# Swapping side chains in a nanobody against flavodoxin

The target is flavodoxin from a Lachnospiraceae bacterium.

Target sequence: MSKVAIIYYSQTGNTKAMAEGIAEGVRANGGEATLYIPQEVKPYMVRDCSAIALGCPAMRFEQLDDDIFEPAYEAIKPEFPGKKIALFGSYGWGGGEWMRTWEDEIQKEGIQLAAESVICCETPNSEVMEECRQLGRKLS

Starting nanobody, numbered sequentially along the chain: DVQLQESGGGLVQAGGSLRLSCAASGSLSSMQETGWWRQAPGKEREFVARITNQGSILLADSVKGRFTISIDSAENTLALQMNRLKPEDTAVYYCFAFRRRSYWGQGTQVTVSS

Modelled complex:
């Protein structure tokens, strides 16, 4: 049984909704999904997971949250080798540039993404929620 | 694949108005966001305004109260009404749309003389 950790930061609830959609997809495919907020996740909690989905919305300057999300992300990153890694999040403007920057940085660190990142502008509609479920299936 | 074509640019006196239009070969209502960016000589392209597929509008602070963005679903066009124009609004204005990938128009020149 695949164990999938879904770690997300969310200010307005949009990224949280996406995380819940990913969890639905994992569970529908027979996997076990556990959702974590950054303040509560520790490396040992995800060590036995086969996949980690990471969600952070675009912040004011179209970058990751450096106060809450980034410290947890850096602490978890040593657990990434050997796991399927995927990214997701909601943005306000800019056509997803924060995600492309994040993808470039993570790939330069030697981490291969297991699936295309799922993004949306503000609130995820039914199409985006289905993309989140499909991402969950790919991770499980 | 979506093709975007801007029109309505030109030369205008400070304090004047222009209306930009963007025609699209594909449905703008299917895009997650559609909007306008601009690039002044020697500067990076900067955000101006966008509207989401749910009608939510965001304007850059520098244009709030002066610019209005709208979409005409029946004509499948995006518009930017620019009022009280200033010389610092001088730029090439680009129509932009996003769904899975970015689509950009070729740009239309707006020049505001003092």
């Amino acid at each position: 049984m695949s164990k999938v950790a879904i770690i997300y930061y969310s200010q307005t609830g949009n990224t949280k909704a996406m995380a819940e959609g990913i969890a639905e997809g994992v569970r529908a495919n027979g996997g076990e999904a556990t959702l974590y907020i950054p303040q509560e996740v520790k490396p040992y909690m995800v060590r036995d997971c086969s996949a980690i989905a990471l969600g952070c919305p675009a912040m004011r300057f179209e970058q990751l949250d450096d106060d809450i999300f980034e410290p947890a992300y850096e602490a978890i990153k040593p657990e990434f080798p050997g796991k399927k890694i995927a990214l997701f999040g909601s943005y306000g403007w800019g056509g997803g540039e924060w995600m492309r920057t994040w993808e470039d940085e993570i790939q330069k660190e030697g981490i291969q993404l297991a699936a295309e990142s799922v993004i949306c502008c503000e609130t995820p509609n039914s199409e985006v929620m289905e993309e989140c479920r499909q991402l969950g299936r790919k991770l499980s | 694949d979506v093709q975007l074509q801007e029109s309505g640019g030109g030369l205008v006196q400070a304090g004047g108005s222009l209306r930009l239009s963007c025609a699209a070969s594909g449905s703008l209502s299917s895009m997650q966001e559609t909007g306008w960016w601009r690039q002044a000589p020697g500067k990076e392209r900067e955000f101006v305004a966008r509207i989401t597929n749910q009608g939510s509008i965001l304007l850059a602070d520098s244009v709030k109260g002066r610019f209005t963005i709208s979409i005409d679903s029946a004509e499948n066009t995006l518009a930017l009404q620019m009022n009280r124009l200033k010389p610092e609004d001088t730029a090439v204005y680009y129509c932009f749309a996003f769904r899975r990938r970015s689509y950009w128009g070729q740009g239309t020149q707006v020049t505001v003389s003092s």

Nothing here has been measured in a lab: every structure and every effect on binding is computed.

## Variant 1

Q: What is the predicted binding consequence of T52N with F98H?

A: Essentially unaltered binding. In the binder's CDR2, T52 only grazes target C121 and E122, whereas N52 rests against C121 and hydrogen-bonds to its backbone and to E122. In CDR3, F98 lies against target G95 and I119; H98 keeps G95 and bonds to its backbone, but leaves I119. Elsewhere, binder Q32 loses its bond to the C121 backbone, while binder Q54 and R100 gain links to target T123 and E116. Gains and losses may cancel. The starting design remains the baseline.

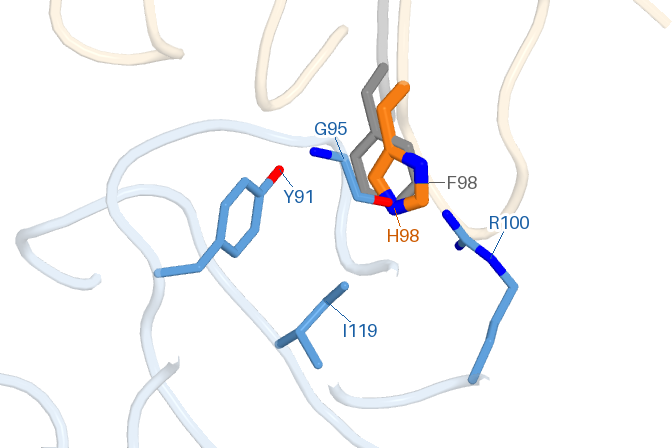
Binder swap F98H beside target Y91, G95, R100 and I119, with the old side chain gray, the new one orange and target residues blue. Only one of the repeated predictions is pictured each time, with dashes for its possible hydrogen bonds; only those that persist from model to model count as bonds in the text.

## Variant 2

Q: Could L58A with R99Q weaken the interaction?

A: Yes, it is predicted to weaken it. In the baseline, CDR2's L58 leans on target W93, and CDR3's R99 forms a salt bridge with target E127. The variant has no reliable placement. Alanine offers less nonpolar surface and glutamine has no charge, so either swap could be responsible. Neither is kept.

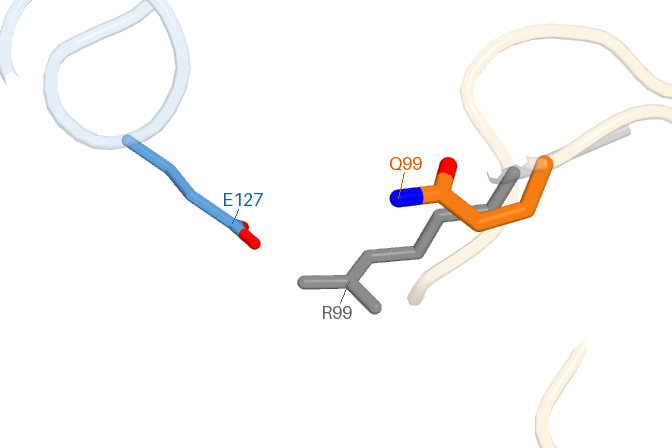
Binder swap R99Q near target E127.

## Variant 3

Q: Is binding better after L58M and F98W, or not?

A: Not. It is predicted to be much worse, and no convincing complex forms. Methionine is more flexible than the leucine beside target W93, and tryptophan is bulkier than the phenylalanine against target G95 and I119. Both remain hydrophobic, so shape may be the problem. The baseline stands.

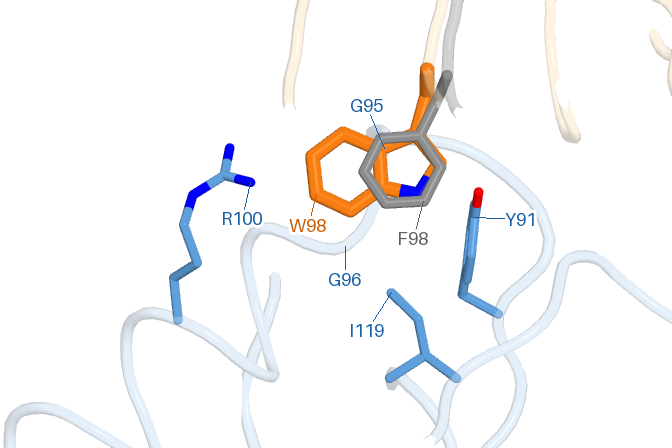
Binder swap F98W among target Y91, G95, G96, R100 and I119.

## Variant 4

Q: Which direction does binding move with T52N and F98S?

A: Upward, in the prediction. Binder N52 again turns a faint touch into hydrogen bonds with target E122 and the C121 backbone. S98 gives up phenylalanine's contact with target I119 but bonds to the G95 backbone. Nearby, binder R99 adds a salt bridge to target E131, and binder R100 reaches target E116 and the S117 backbone. Framework W37 loses contact with target G94.

Only position 98 differs from variant 1, so serine outperforms histidine here. Their direct contacts match, but the smaller side chain may let CDR3 settle closer. This becomes the baseline.

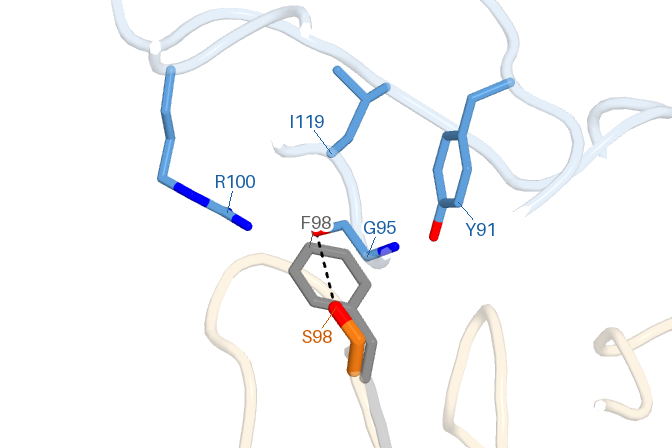
Binder swap F98S beside target Y91, G95, R100 and I119.

## Variant 5

Q: What would you expect E33V with L58F to do to binding strength, if anything?

A: Probably weaken it greatly; the model cannot place this variant with confidence. E33, in the binder's CDR1, hydrogen-bonds to target Y91 and the backbone of G94 and G95, and touches W93 and C121. Valine's side chain cannot make those bonds. Phenylalanine at 58 also puts a rigid ring where leucine fits against W93. Both swaps are dropped.

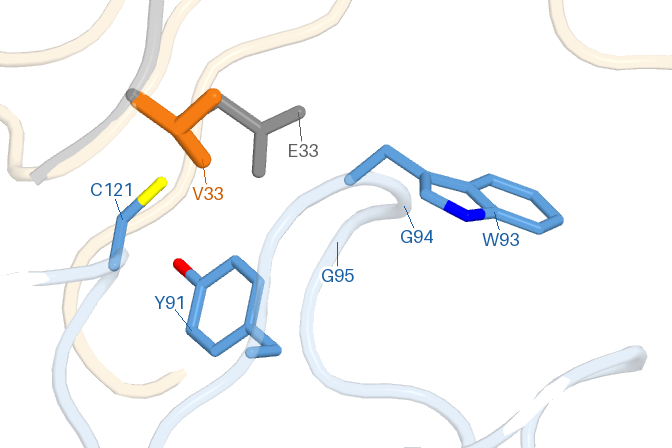
Binder swap E33V with target Y91, W93, G94, G95 and C121.

## Variant 6

Q: How would you summarise the effect of E33V with Q54L?

A: Sharply reduced predicted binding, with no dependable pose. CDR2's Q54 only brushes target T123, P124 and N125, while binder E33 holds the target's glycine-rich loop. Losing the glutamate is the likelier cause, though it is not tested alone. The baseline is unchanged.

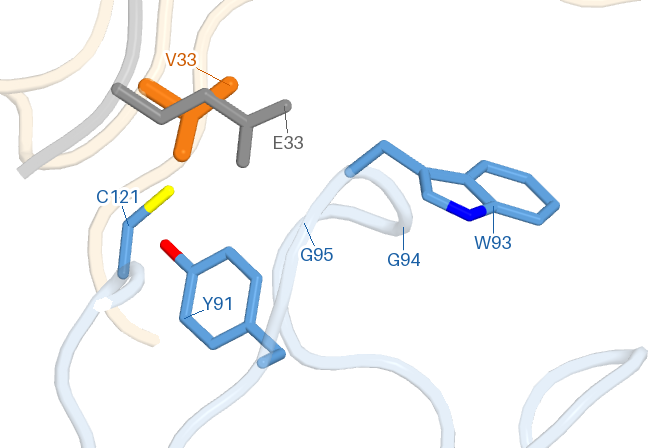
Binder swap E33V facing target Y91, W93, G94, G95 and C121.

## Variant 7

Q: Could E33V with R99T loosen the nanobody's hold?

A: Yes, the prediction is for a far weaker hold, and the docking is uncertain. Besides removing binder E33's hydrogen-bonding group, this replaces the arginine that pairs with target E127 and E131. Threonine is short and neutral, so two polar anchors probably go at once. Neither swap carries forward.

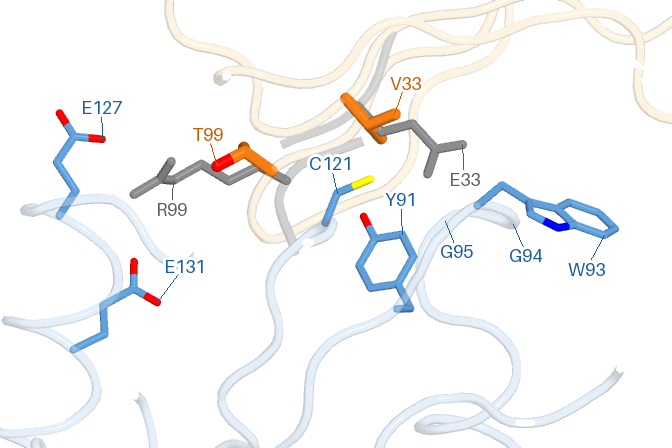
Binder swaps E33V and R99T, laid onto the baseline pose, with target Y91, W93, G94, G95, C121, E127 and E131.

## Variant 8

Q: Is binding better after R50T and S98D, or not?

A: Not. Predicted binding is far worse, without a trustworthy pose. CDR2's R50 bonds to the target's G92 backbone, lies against C121 and forms a salt bridge with E122. Threonine lacks the reach and charge for this. Aspartate at 98 also brings negative charge to an acidic surface, where serine bonds to target G95. The baseline stays.

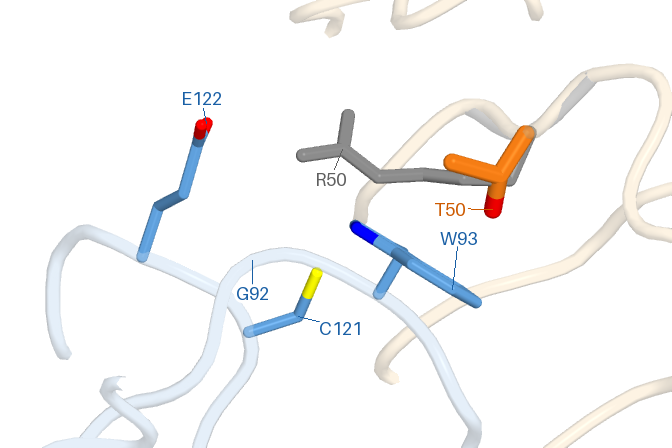
Binder swap R50T, laid onto the baseline pose, with target G92, W93, C121 and E122.

## Variant 9

Q: Which way does binding move with Q32T and L58G?

A: Steeply downward, as modelled, and no clear binding position emerges. CDR1's Q32 touches target C120 and bonds to the C121 backbone, a strand that the shorter threonine may not reach. Glycine at 58 leaves no side chain to cover target W93. Both swaps are discarded.

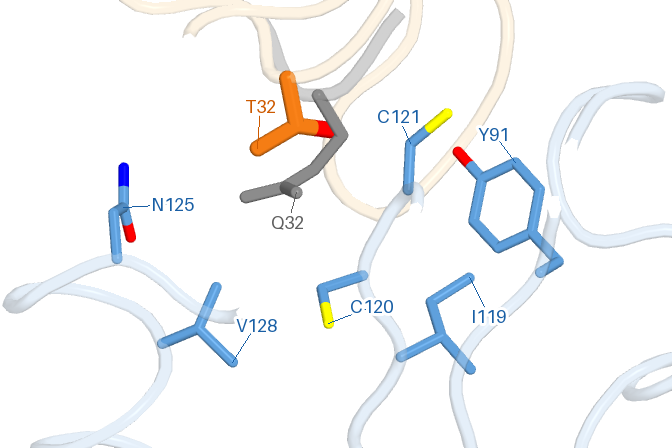
Binder swap Q32T, laid onto the baseline pose, with target Y91, I119, C120, C121, N125 and V128.

## Variant 10

Q: What would you expect from R100K with S102N?

A: Probably stronger binding. Both swaps are in CDR3. Binder K100 still touches target E116 and pairs with E131, but lacks the arginine's salt bridge to E116 and bond to the S117 backbone. Binder S102 hardly meets the target, whereas N102 lies against target G95 and hydrogen-bonds to its backbone, to E97 and to the target's own R100.

An amide both donates and accepts hydrogen bonds, which suits these oppositely charged helix residues. That plausibly explains the gain, although the swaps are not separated. Both enter the baseline.

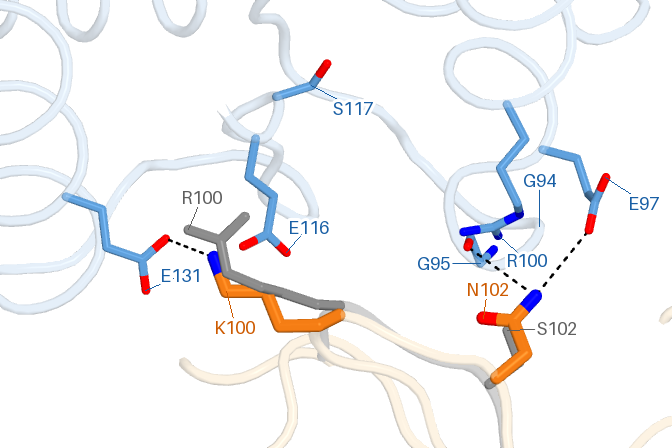
Binder swaps R100K and S102N with target G94, G95, E97, R100, E116, S117 and E131.

## Variant 11

Q: What is the binding consequence of N53F with R99P?

A: Greatly reduced predicted binding, with no secure placement. CDR2's N53 sits loosely by target T123 and N125, polar neighbours for a phenyl ring. Proline cannot replace binder R99's salt bridges to target E127 and E131, and may bend CDR3. The baseline holds.

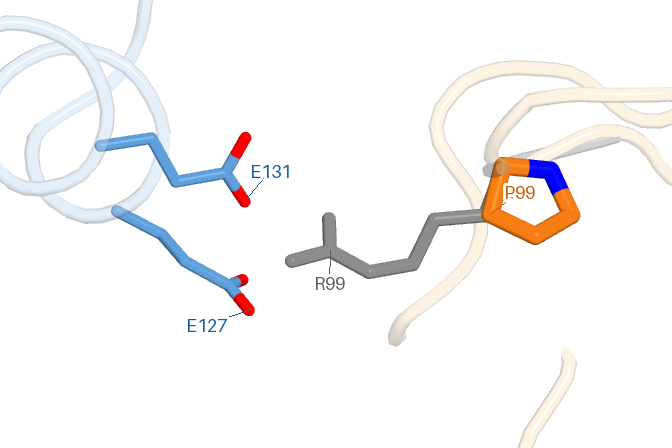
Binder swap R99P, laid onto the baseline pose, near target E127 and E131.

## Variant 12

Q: Could E33N with F96Y weaken the interaction?

A: Yes, it is expected to weaken it severely, and the pose is unresolved. Asparagine is polar, but lacks the length and charge that binder E33 brings to target Y91, G94 and G95. Tyrosine adds a hydroxyl where CDR3's F96 rests on target G95, possibly crowding it. Neither swap is retained.

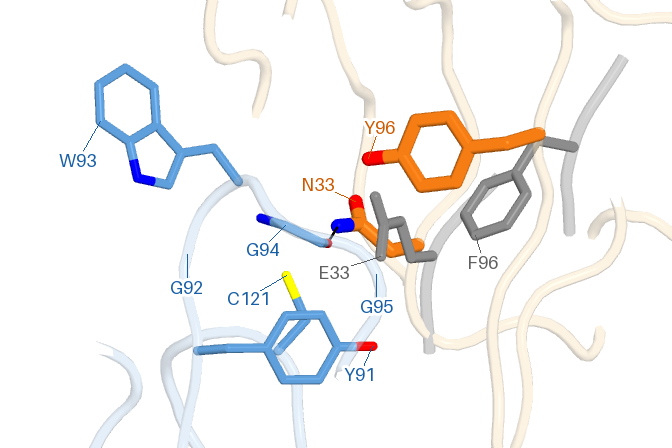
Binder swaps E33N and F96Y with target Y91, G92, W93, G94, G95 and C121.

## Variant 13

Q: Is binding better after N53D and Q54N, or not?

A: Better, yes, by prediction. Binder N53 only skims target T123 and N125, while D53 hydrogen-bonds to N125; a carboxylate is a good acceptor for that amide. N54 keeps the bond that Q54 makes to the target's T123 backbone in the baseline, using a shorter side chain.

CDR1 adjusts too: binder Q32 leaves target C120 and C121 to bond with the I119 backbone, and binder E33 loses contact with C121. A closer CDR2 fit may explain the gain, but neither swap can claim it alone. This is the new baseline.

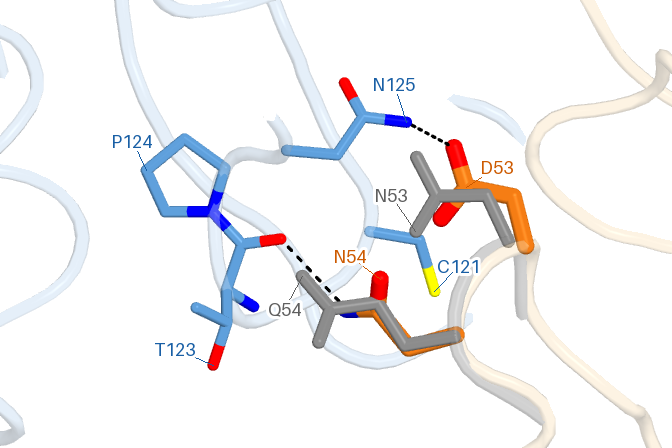
Binder swaps N53D and Q54N with target C121, T123, P124 and N125.

## Variant 14

Q: Which direction does binding move with N52H and D53E?

A: Far downward in the model, which finds no credible pose. Binder N52 bonds to target E122 and the C121 backbone, and binder D53 to target N125. Both replacements are polar but larger, suggesting that these bonds depend on exact reach. The baseline remains.

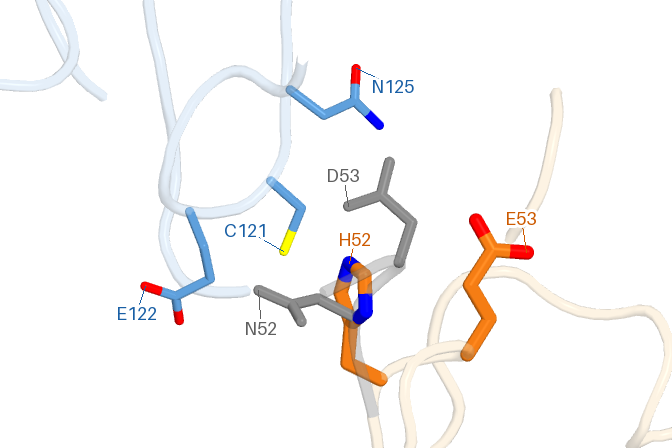
Binder swaps N52H and D53E with target C121, E122 and N125.

## Variant 15

Q: What would you expect E33V with N102D to do to binding, if anything?

A: Probably weaken it a great deal. Binder V33 touches target Y91 and C121, but loses the glutamate's contact with W93 and bonds to the G94 and G95 backbone. Binder D102 forms a salt bridge with target R100, yet puts negative charge close to target E97, to which asparagine hydrogen-bonds. Binder W37 also loses target G94, and the backbone of binder K100 loses its bond to target R100. Lost bonds and repulsion likely outweigh the new salt bridge. Both swaps are set aside.

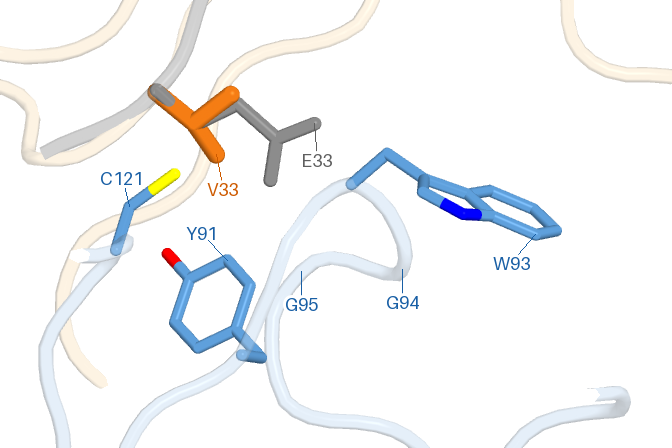
Binder swap E33V among target Y91, W93, G94, G95 and C121.

## Variant 16

Q: How would you sum up the effect of Q32Y with L58T?

A: Much reduced predicted binding, with the placement in doubt. Tyrosine puts a bulky ring where binder Q32 bonds to the target's I119 backbone. Threonine is smaller and more polar than L58, so it probably covers target W93 less well. The baseline carries on.

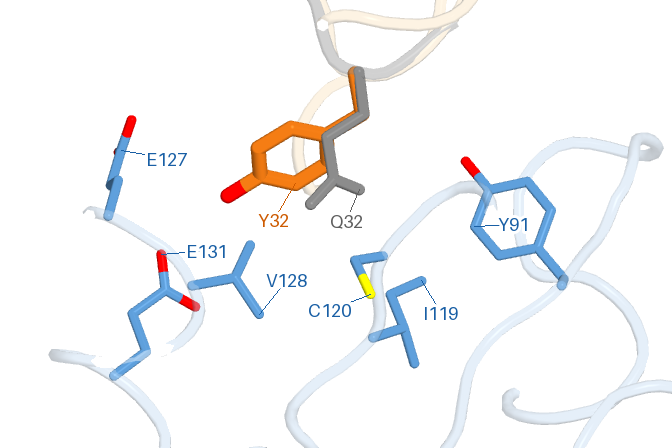
Binder swap Q32Y, laid onto the baseline pose, with target Y91, I119, C120, E127, V128 and E131.

## Variant 17

Q: Could E33Y with R50S weaken the interaction?

A: Yes, a large loss is predicted, and the complex is poorly defined. Binder E33 and R50 together hold the target loop from G92 to G95, and R50 also pairs with target E122. Tyrosine may crowd that loop, while serine is probably too short to reach it. Neither swap is adopted.

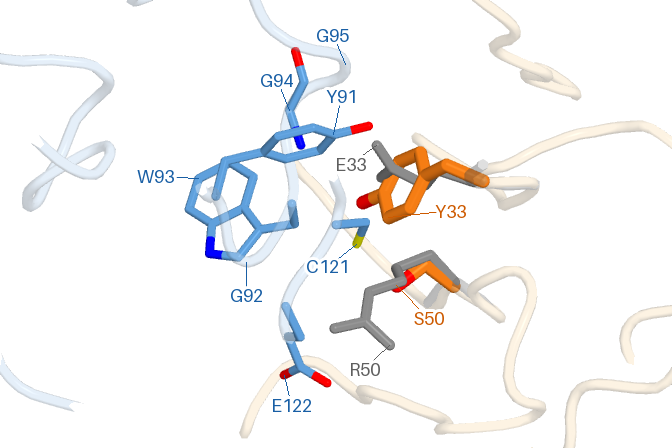
Binder swaps E33Y and R50S, laid onto the baseline pose, with target Y91, G92, W93, G94, G95, C121 and E122.

## Variant 18

Q: Is binding better after N52T and N102S, or not?

A: Not. It is computed to be far worse. Both positions return to their starting residues. Binder T52 still touches target C121 but loses the bonds to its backbone and to E122. Binder S102 bonds to target R100 but gives up E97 and G95. Elsewhere, binder E33 and S98 gain contact with target C121 and G95 respectively, while binder R50 loses C121. The result supports the two asparagines as a pair, without showing which matters more. The baseline keeps both.

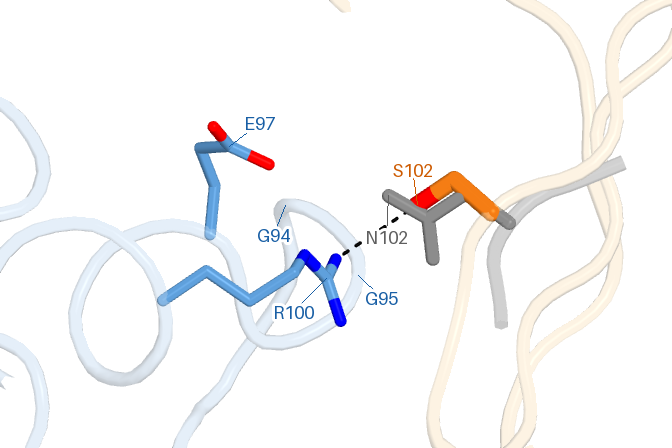
Binder swap N102S with target G94, G95, E97 and R100.

## The resulting design

Variant 13 is the best overall, carrying T52N, N53D, Q54N, F98S, R100K and S102N. Its predicted binding is far better than the starting design's, and its interface is modelled with confidence.

Final sequence: DVQLQESGGGLVQAGGSLRLSCAASGSLSSMQETGWWRQAPGKEREFVARINDNGSILLADSVKGRFTISIDSAENTLALQMNRLKPEDTAVYYCFASRKRNYWGQGTQVTVSS

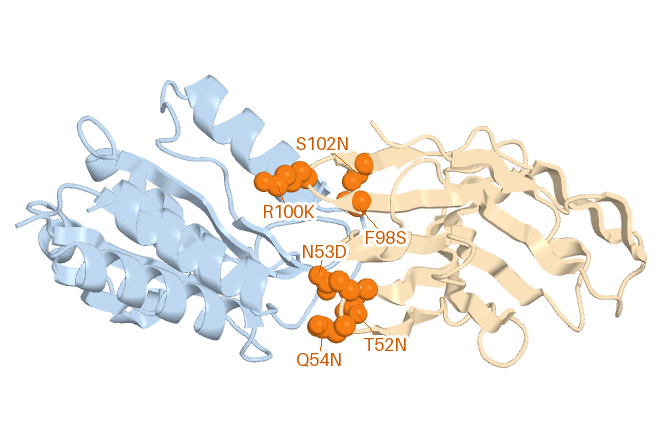
The whole final complex, with the target pale blue, the binder pale orange and side chains that differ from the start as orange spheres.

## What this target wants from a binder

Because the swaps come in pairs, preferences at single positions are largely inferences.

At the target's G92–G95 loop, the predictions favor a nonpolar cover with well-placed hydrogen bonds. Binder W37, F47 and L58 surround W93, and F96 rests on G95. The loop's backbone takes bonds from glutamate at binder position 33, arginine at 50 and a small serine at 98.

Along target I119–N125, they favor polar side chains of the right length: binder Q32, N52, D53, N54 and S56, with R50 pairing with target E122. In CDR3, they favor positive charge at 99 and 100, facing target E127 and E116, and a neutral amide at 102 between target E97 and R100.

Predicted binding falls in every variant that replaces binder Q32, E33, R50, L58 or R99. The predictions also argue against enlarging 52 and 53, placing tryptophan at 98, or introducing negative charge at 98 or 102.